# Shaping a minibinder against MraZ

The target is the transcriptional regulator MraZ from candidate-phyla bacteria.

Target sequence: MAEYLSHIKMIIGEYKQRINEKNRIAFPKKFREELGDALIITKGYEGCLVIMSPDQWEKIIADSTSGPFVSGIVRDTSRFLLASASELQLDSQGRFVVPSFLIDYAEIKVEGTFLGLGRWVELWGNDKWELKKKEVEENSSEVGEKLSKISISDNGGKS

Starting binder: DSSSSNTFYPFRVKAKDEKEVEEFAKEATEFASKGENALYLLTYKGKKRQIAIQRDGDRYRIVVLDENGSLLALWNVKDNQLYEFLRLYVESIN

This is the structural model for those sequences.
């Protein structure tokens, strides 16, 4: 990691997309620009799906050389990732078909949320994402309240 | 390196007490004011956090993960709120 230039590429953010009746869903353009058109998709630890580039997949398989920033998640999920992985190809419109067993695992119905977590992407079914998001917000609710009291001139806190 | 850049500068930070938390929040805010994105591998009270800060227009997108990569916080704050958010969030770690 301590390369001379010492910067990294990361993808972060939350993007909601609808899935059609053939299990086809659009991959966010921002994530496609970084990860490319050939992807690996598999089961994630918390009932989501994990999507990454083949280059990232190779790094996870070599978990003994894990990067300094996300090494913990790589170790915890490497066996789980290996057992469930499938290759995906984005079409010309940036869409892909989610394998049926992964739809069932993640309980994706009408909408999925893509969440950028640095070096990979998670895809969540809407109901599971809303529950996870509420859990995360409750863990930070006191911070949000304090922040809004400090920011007297503008909208602050969680919105 | 626009507001939508995917390039992040990584930093390792150990904060031993609230004074060093305040120093972290100040330094991270100063770095962010230069328009660059940062990833902080922070340790405080024996807890490890990955704090990614990306500029998003006049706001900052903030993602906090634990050492295993699990999502702990997802925030979008105004640029004048970044210092206080970082201070308050890190001080809340137990």

Every structure and binding outcome here is computed rather than measured.

## The binder's second helix, sheet and loops

Step 1. What do Arg61→Leu, Gln81→Leu and Leu88→Tyr do to the starting binder? Strand residue Arg61 touches target Ile12 and Gly13, while on the second helix Gln81 meets target Leu147 and Ser151, and Leu88 meets target Lys146 and Leu147.

Prediction: A loss. No reliable complex emerges, leaving the cause open.

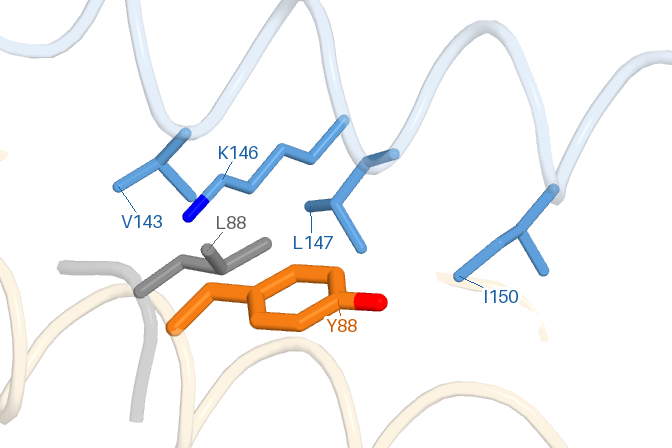
Leu88→Tyr near target Lys146 and Leu147, with the old side chain gray, the new one orange and target residues blue. Dashes in these pictures mark polar contacts in a single prediction; the text follows the consensus of the predictions, so the two can differ.

Step 2. How do Asn68→Ser, Gly69→Arg and Ala73→Ser fare? Loop residue Asn68 grazes target Gly72, Gly69 has no lasting partner, and strand residue Ala73 brushes target Val136 and Ser140.

Prediction: They are expected to reduce affinity sharply. The binder's placement becomes uncertain, perhaps because the loop needs glycine's flexibility.

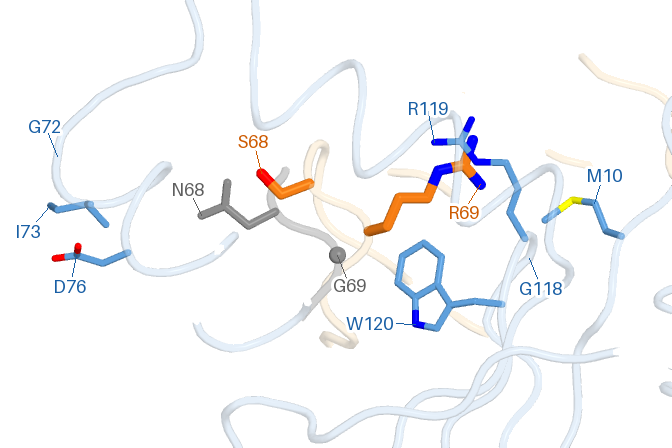
Gly69→Arg and Asn68→Ser near target Gly72, Arg119 and Trp120.

Step 3. What about Asn6→Leu, Ala52→Tyr and Ser70→Glu? Asn6 pairs backbones with target Met10, strand residue Ala52 touches target Ile12, and loop residue Ser70 has no regular contact.

Prediction: A large loss. Without a dependable complex, no single substitution can be blamed.

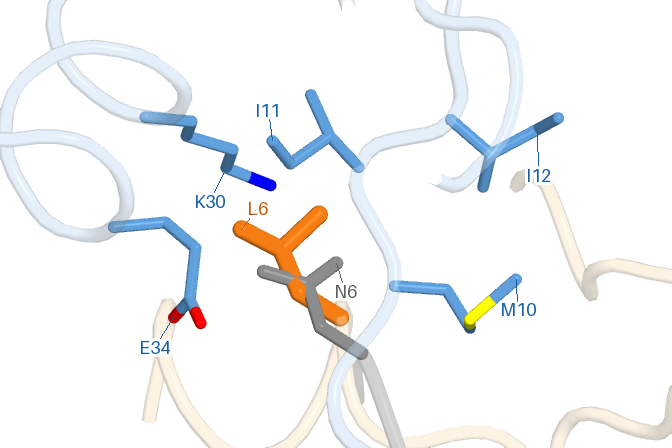
Asn6→Leu beside target Met10 and Glu34.

Step 4. What happens with Leu71→Asp alone? This loop leucine rests against target Trp129 and Val136.

Prediction: Far inferior by the score, with no convincing placement. Carboxylate is costly to strip of water and probably suits this hydrophobic patch poorly.

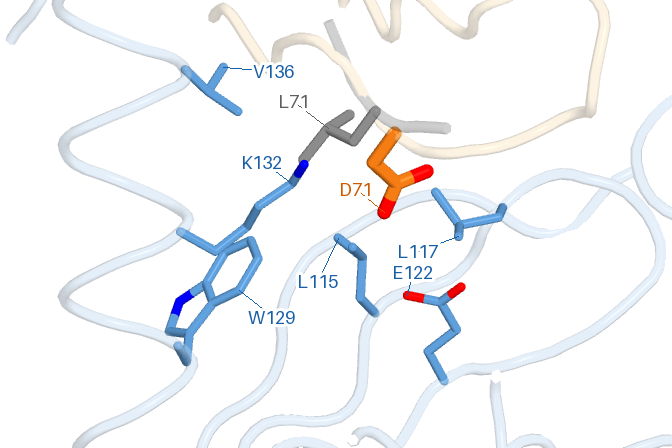
Leu71→Asp, overlaid on the earlier design's pose, near target Trp129 and Val136.

Step 5. How does Gln54→Arg compare? The glutamine, on the third strand, lies against target Ile12.

Prediction: Affinity is expected to fall, so the starting binder remains the current lead. Docking is uncertain, and a long, charged side chain may fit badly beside isoleucine.

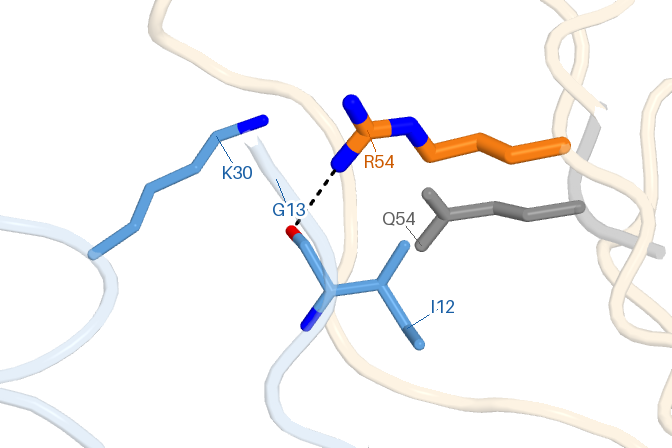
Gln54→Arg near target Ile12 and Lys30.

## The first strand and surrounding contacts

Step 6. What follows from Pro10→Val? This first-strand proline touches target Ser6.

Prediction: A gain, making this the current lead. Val10 forms backbone hydrogen bonds with target Leu5 and Ser6 and nestles against both and Ile8. Nearby, binder Arg12 reaches target Leu5, and binder Val13 and Glu20 reach target Met1. Valine favors strands and has the backbone NH that proline lacks, which likely extends the pairing between chains.

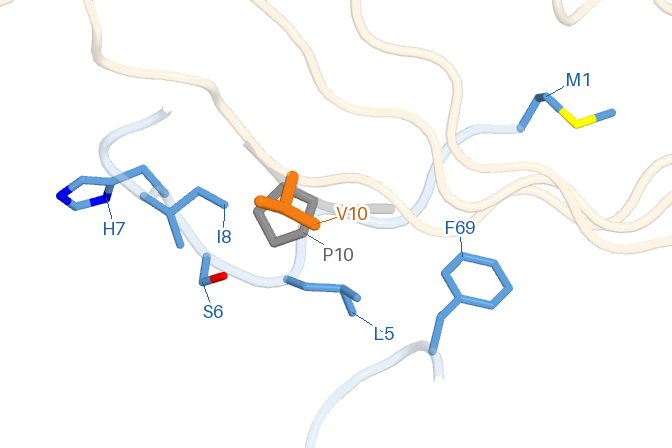
Pro10→Val alongside target Leu5, Ser6 and Ile8.

Step 7. Where do Asn6→Ser, Leu72→Ile and Asn80→Asp take the design? Asn6 bonds to target Met10's backbone, Leu72 skims target Val136 and Asn139, and Asn80 has no stable partner.

Prediction: Below the current lead by the score. Ser6 keeps the backbone bond and adds a hydrogen bond to target Glu34, but binder Trp75 loses one to target Ser140, possibly an unfavorable trade.

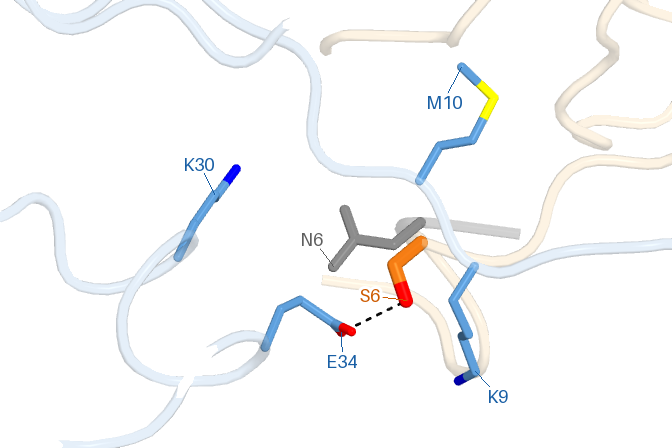
Asn6→Ser with target Met10 and Glu34.

Step 8. What does Leu74→Glu do? This fifth-strand leucine leans on target Trp129.

Prediction: It is expected to reduce affinity. Glu74 hydrogen-bonds to target Glu14's backbone but sits near its negative charge. Repulsion and lost hydrophobic contact probably outweigh the new bond.

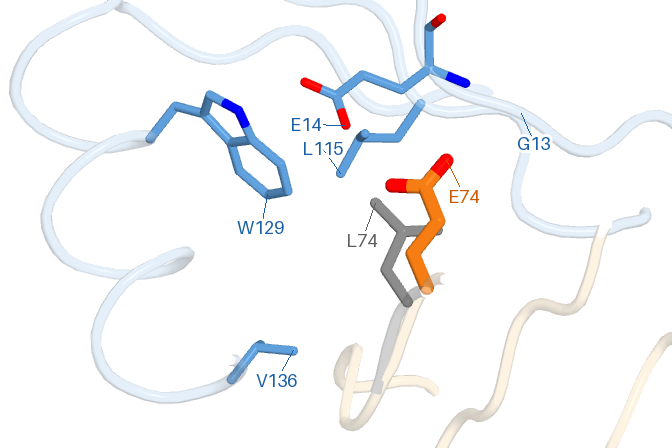
Leu74→Glu near target Glu14 and Trp129.

Step 9. How about Phe8→Gln, Leu39→Lys and Leu88→Ile? Phe8 pairs backbones with target Ile8 and covers target Met10 and Ile12. Leu39 also touches that methionine, while Leu88 meets target Lys146 and Leu147.

Prediction: Severely damaging, with no trustworthy complex. Placing polar groups against the methionine is a plausible cause.

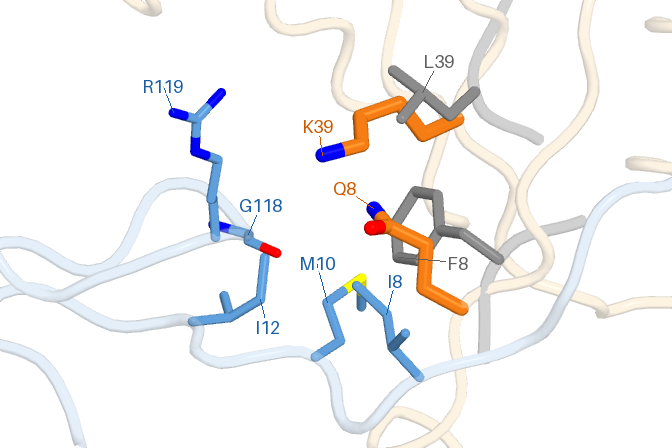
Phe8→Gln and Leu39→Lys around target Met10 and Ile12.

## Around the target's Leu117 and helices

Step 10. What if Leu71→Asp comes with Val77→Met and Lys78→Asp? Leu71 contacts target Trp129 and Val136. On the fifth strand, Val77 grazes target Leu147 and Lys78 makes no lasting contact.

Prediction: A loss. None of the new residues holds a target contact, again suggesting that aspartate cannot replace leucine's packing.

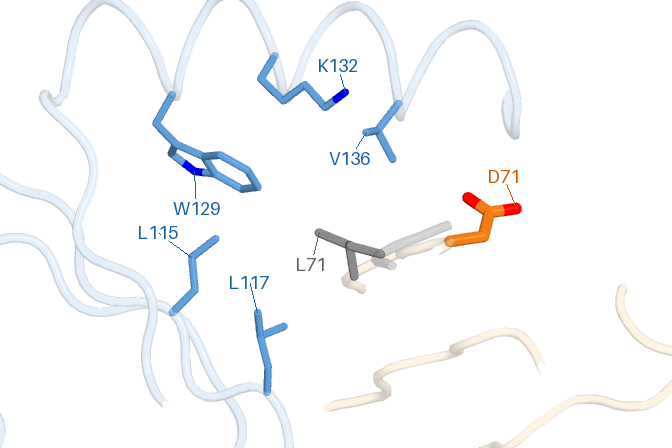
Leu71→Asp near target Trp129, Lys132 and Val136.

Step 11. What comes of Leu65→Phe, Ala73→Asp and Leu74→Phe? In the sheet, Leu65 brushes target Leu117, Ala73 brushes target Val136, and Leu74 rests on target Trp129.

Prediction: The trio is inferior by the score. Phe65 reaches target Met10 and Leu117, and Phe74 retains the tryptophan contact, but the binder shifts and its Leu71 leaves target Trp129 and Val136. The added bulk may displace useful packing.

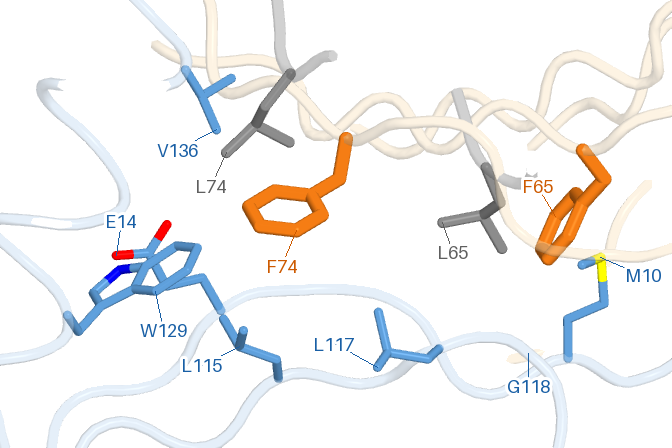
Leu74→Phe and Leu65→Phe with target Met10, Leu117 and Trp129.

Step 12. How do Val63→Leu, Gln81→Val and Leu88→Ile compare? Strand residue Val63 only just reaches target Ile12 and Leu117. Gln81 touches target Leu147, and Leu88 touches target Lys146 and Leu147.

Prediction: They are expected to enhance affinity, and all three carry forward. In a shifted pose, Leu63 settles against target Ile12 and Leu117, Ile88 adds target Ile150, and Val81 just skims that isoleucine. Fuller hydrophobic packing may explain the gain, though no substitution is isolated.

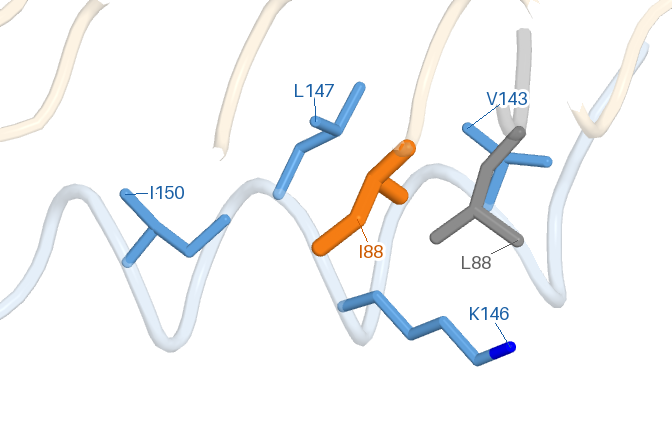
Leu88→Ile beside target Lys146, Leu147 and Ile150.

## Along the target's His7 to Ile12

Step 13. What does Thr7→Asp change? This first-strand threonine lies against target His7.

Prediction: It is tolerated, ranking about level, and is not kept. Asp7 retains that contact and forms a salt bridge with target Lys9, while binder Phe8 loses target Ile12. These effects may cancel.

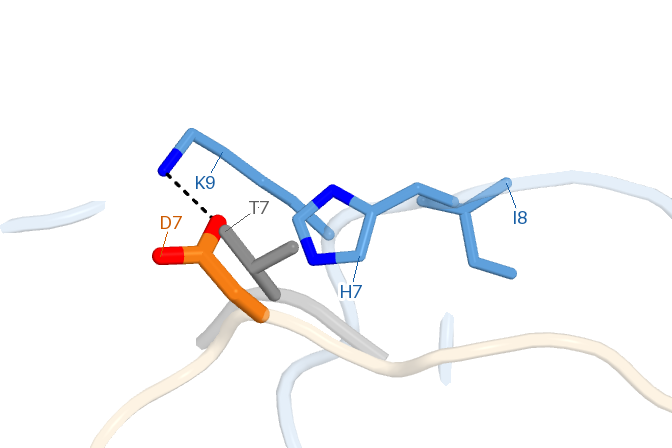
Thr7→Asp with target His7 and Lys9.

Step 14. What results from Phe8→Ala, Ala52→Tyr and Phe85→Leu? Phe8 covers target Met10 and Ile12, Ala52 touches the same methionine, and helical Phe85 meets target Leu147.

Prediction: The set is advantageous and gives a new current lead. The pose shifts, with Tyr52 contacting target Met10, Ile12 and Gly118 and hydrogen-bonding to target Arg119. Ala8 preserves backbone pairing with target Ile8, and Leu85 keeps target Leu147. Removing one ring may make room for another, which could explain Tyr52's different showing alongside Phe8 in step 3, although other residues differ too.

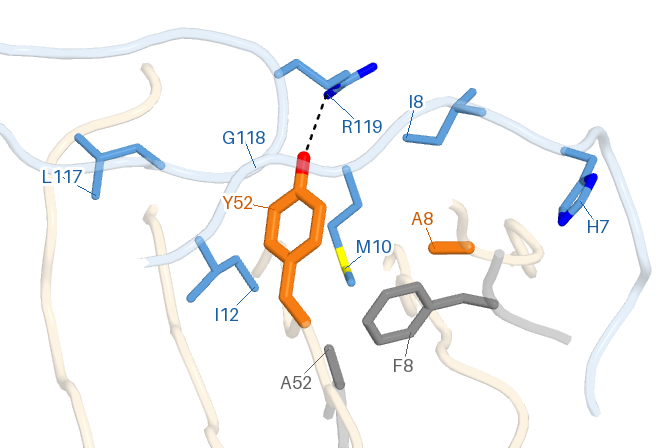
Phe8→Ala and Ala52→Tyr among target Met10, Ile12 and Arg119.

## The target's helices and Phe69 loop

Step 15. What is the effect of Lys48→Val, Glu84→Tyr and Ile88→Glu? Strand residue Lys48 touches target Phe69. On the helix, Glu84 meets target Ile150, and Ile88 spans target Val143, Lys146, Leu147 and Ile150.

Prediction: Essentially neutral, so the current lead stands. Val48 loses contact and Glu88 only grazes its neighbors, but Tyr84 lies against target Ile150 and Ile152, perhaps compensating.

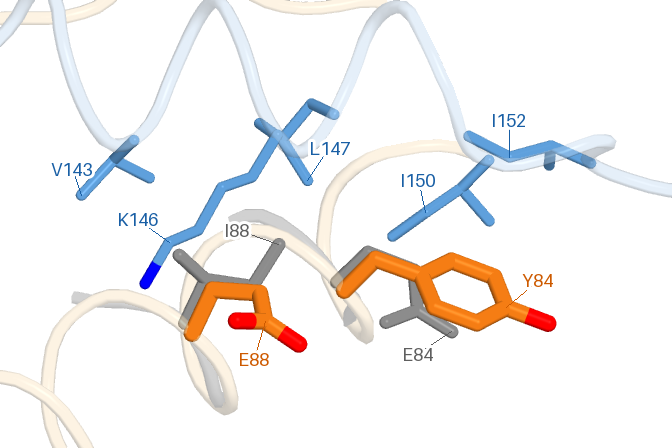
Ile88→Glu and Glu84→Tyr near target Lys146, Ile150 and Ile152.

Step 16. How do Glu23→Ile, Asn37→Leu and Leu71→Ile fare? Helical Glu23 skims target Met1, and strand residue Asn37 touches target Met10. Leu71 contacts target Trp129 and Val136, its backbone bonding to target Lys132.

Prediction: A large loss. The new side chains all find hydrophobic partners, yet hydrogen bonds vanish between binder Thr7 and target His7, and between binder Tyr52 and target Arg119. The contacts do not fully explain so steep a drop.

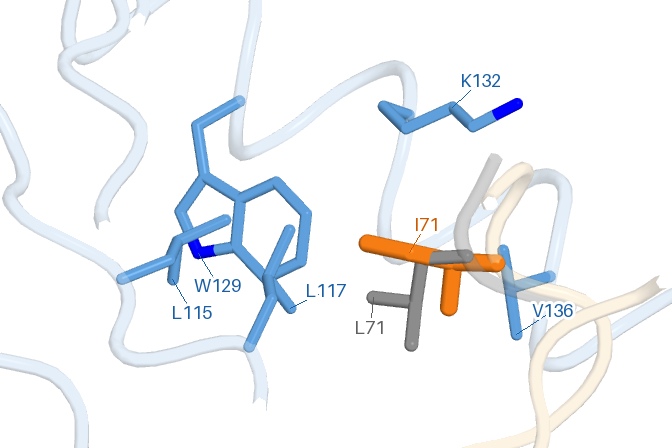
Leu71→Ile with target Leu117, Trp129 and Val136.

Step 17. What about Tyr40→Val, Lys48→Tyr and Ile88→Tyr? Strand residue Tyr40 brushes target Ala2, Lys48 meets target Phe69, and Ile88 sits among target Val143, Lys146, Leu147 and Ile150.

Prediction: Affinity is expected to drop greatly. Val40 makes no lasting contact, Tyr48 keeps target Phe69, and Tyr88 loses target Val143 and Leu147. Tyrosine may be too bulky at position 88, consistent with step 1, but it is never tried alone.

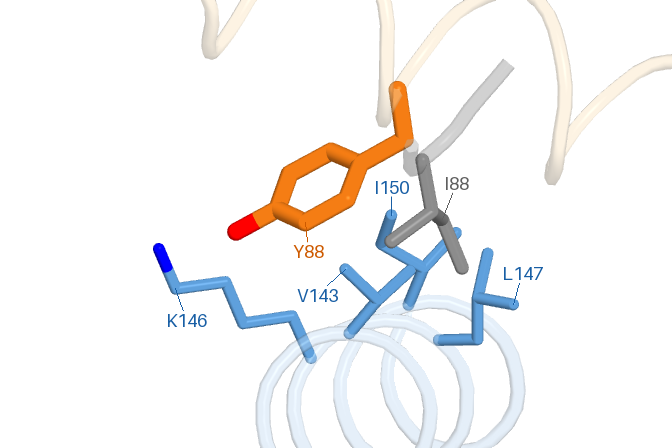
Ile88→Tyr near target Val143, Lys146, Leu147 and Ile150.

## What MraZ wants from a binder

The best design comes from step 14 and is predicted to be far superior to the start. It carries Phe8→Ala, Pro10→Val, Ala52→Tyr, Val63→Leu, Gln81→Val, Phe85→Leu and Leu88→Ile.

Final binder: DSSSSNTAYVFRVKAKDEKEVEEFAKEATEFASKGENALYLLTYKGKKRQIYIQRDGDRYRILVLDENGSLLALWNVKDNVLYELLRIYVESIN

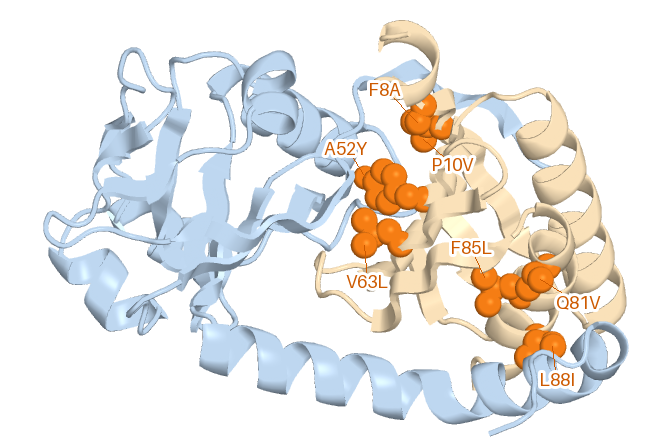
The final complex, with the target pale blue, the binder pale orange and side chains that differ from the start as orange spheres.

The predictions favor a first strand that pairs with the target's backbone, with valine rather than proline at binder position 10, the only gain traced to a single substitution. Over target Met10, Ile12 and Leu117, they favor hydrophobic cover from binder Leu63 and Tyr52, with a small Ala8 alongside and the tyrosine bonding to target Arg119.

Against the target's helices, they favor aliphatic side chains: leucine at binder positions 71, 74 and 85, and isoleucine at 88, though the last two are supported only in combination. They argue against acids at 71 or 74 and arginine at 54. More tentatively, they disfavor tyrosine at 88, polar residues at 8 and 39, and replacing binder Gly69.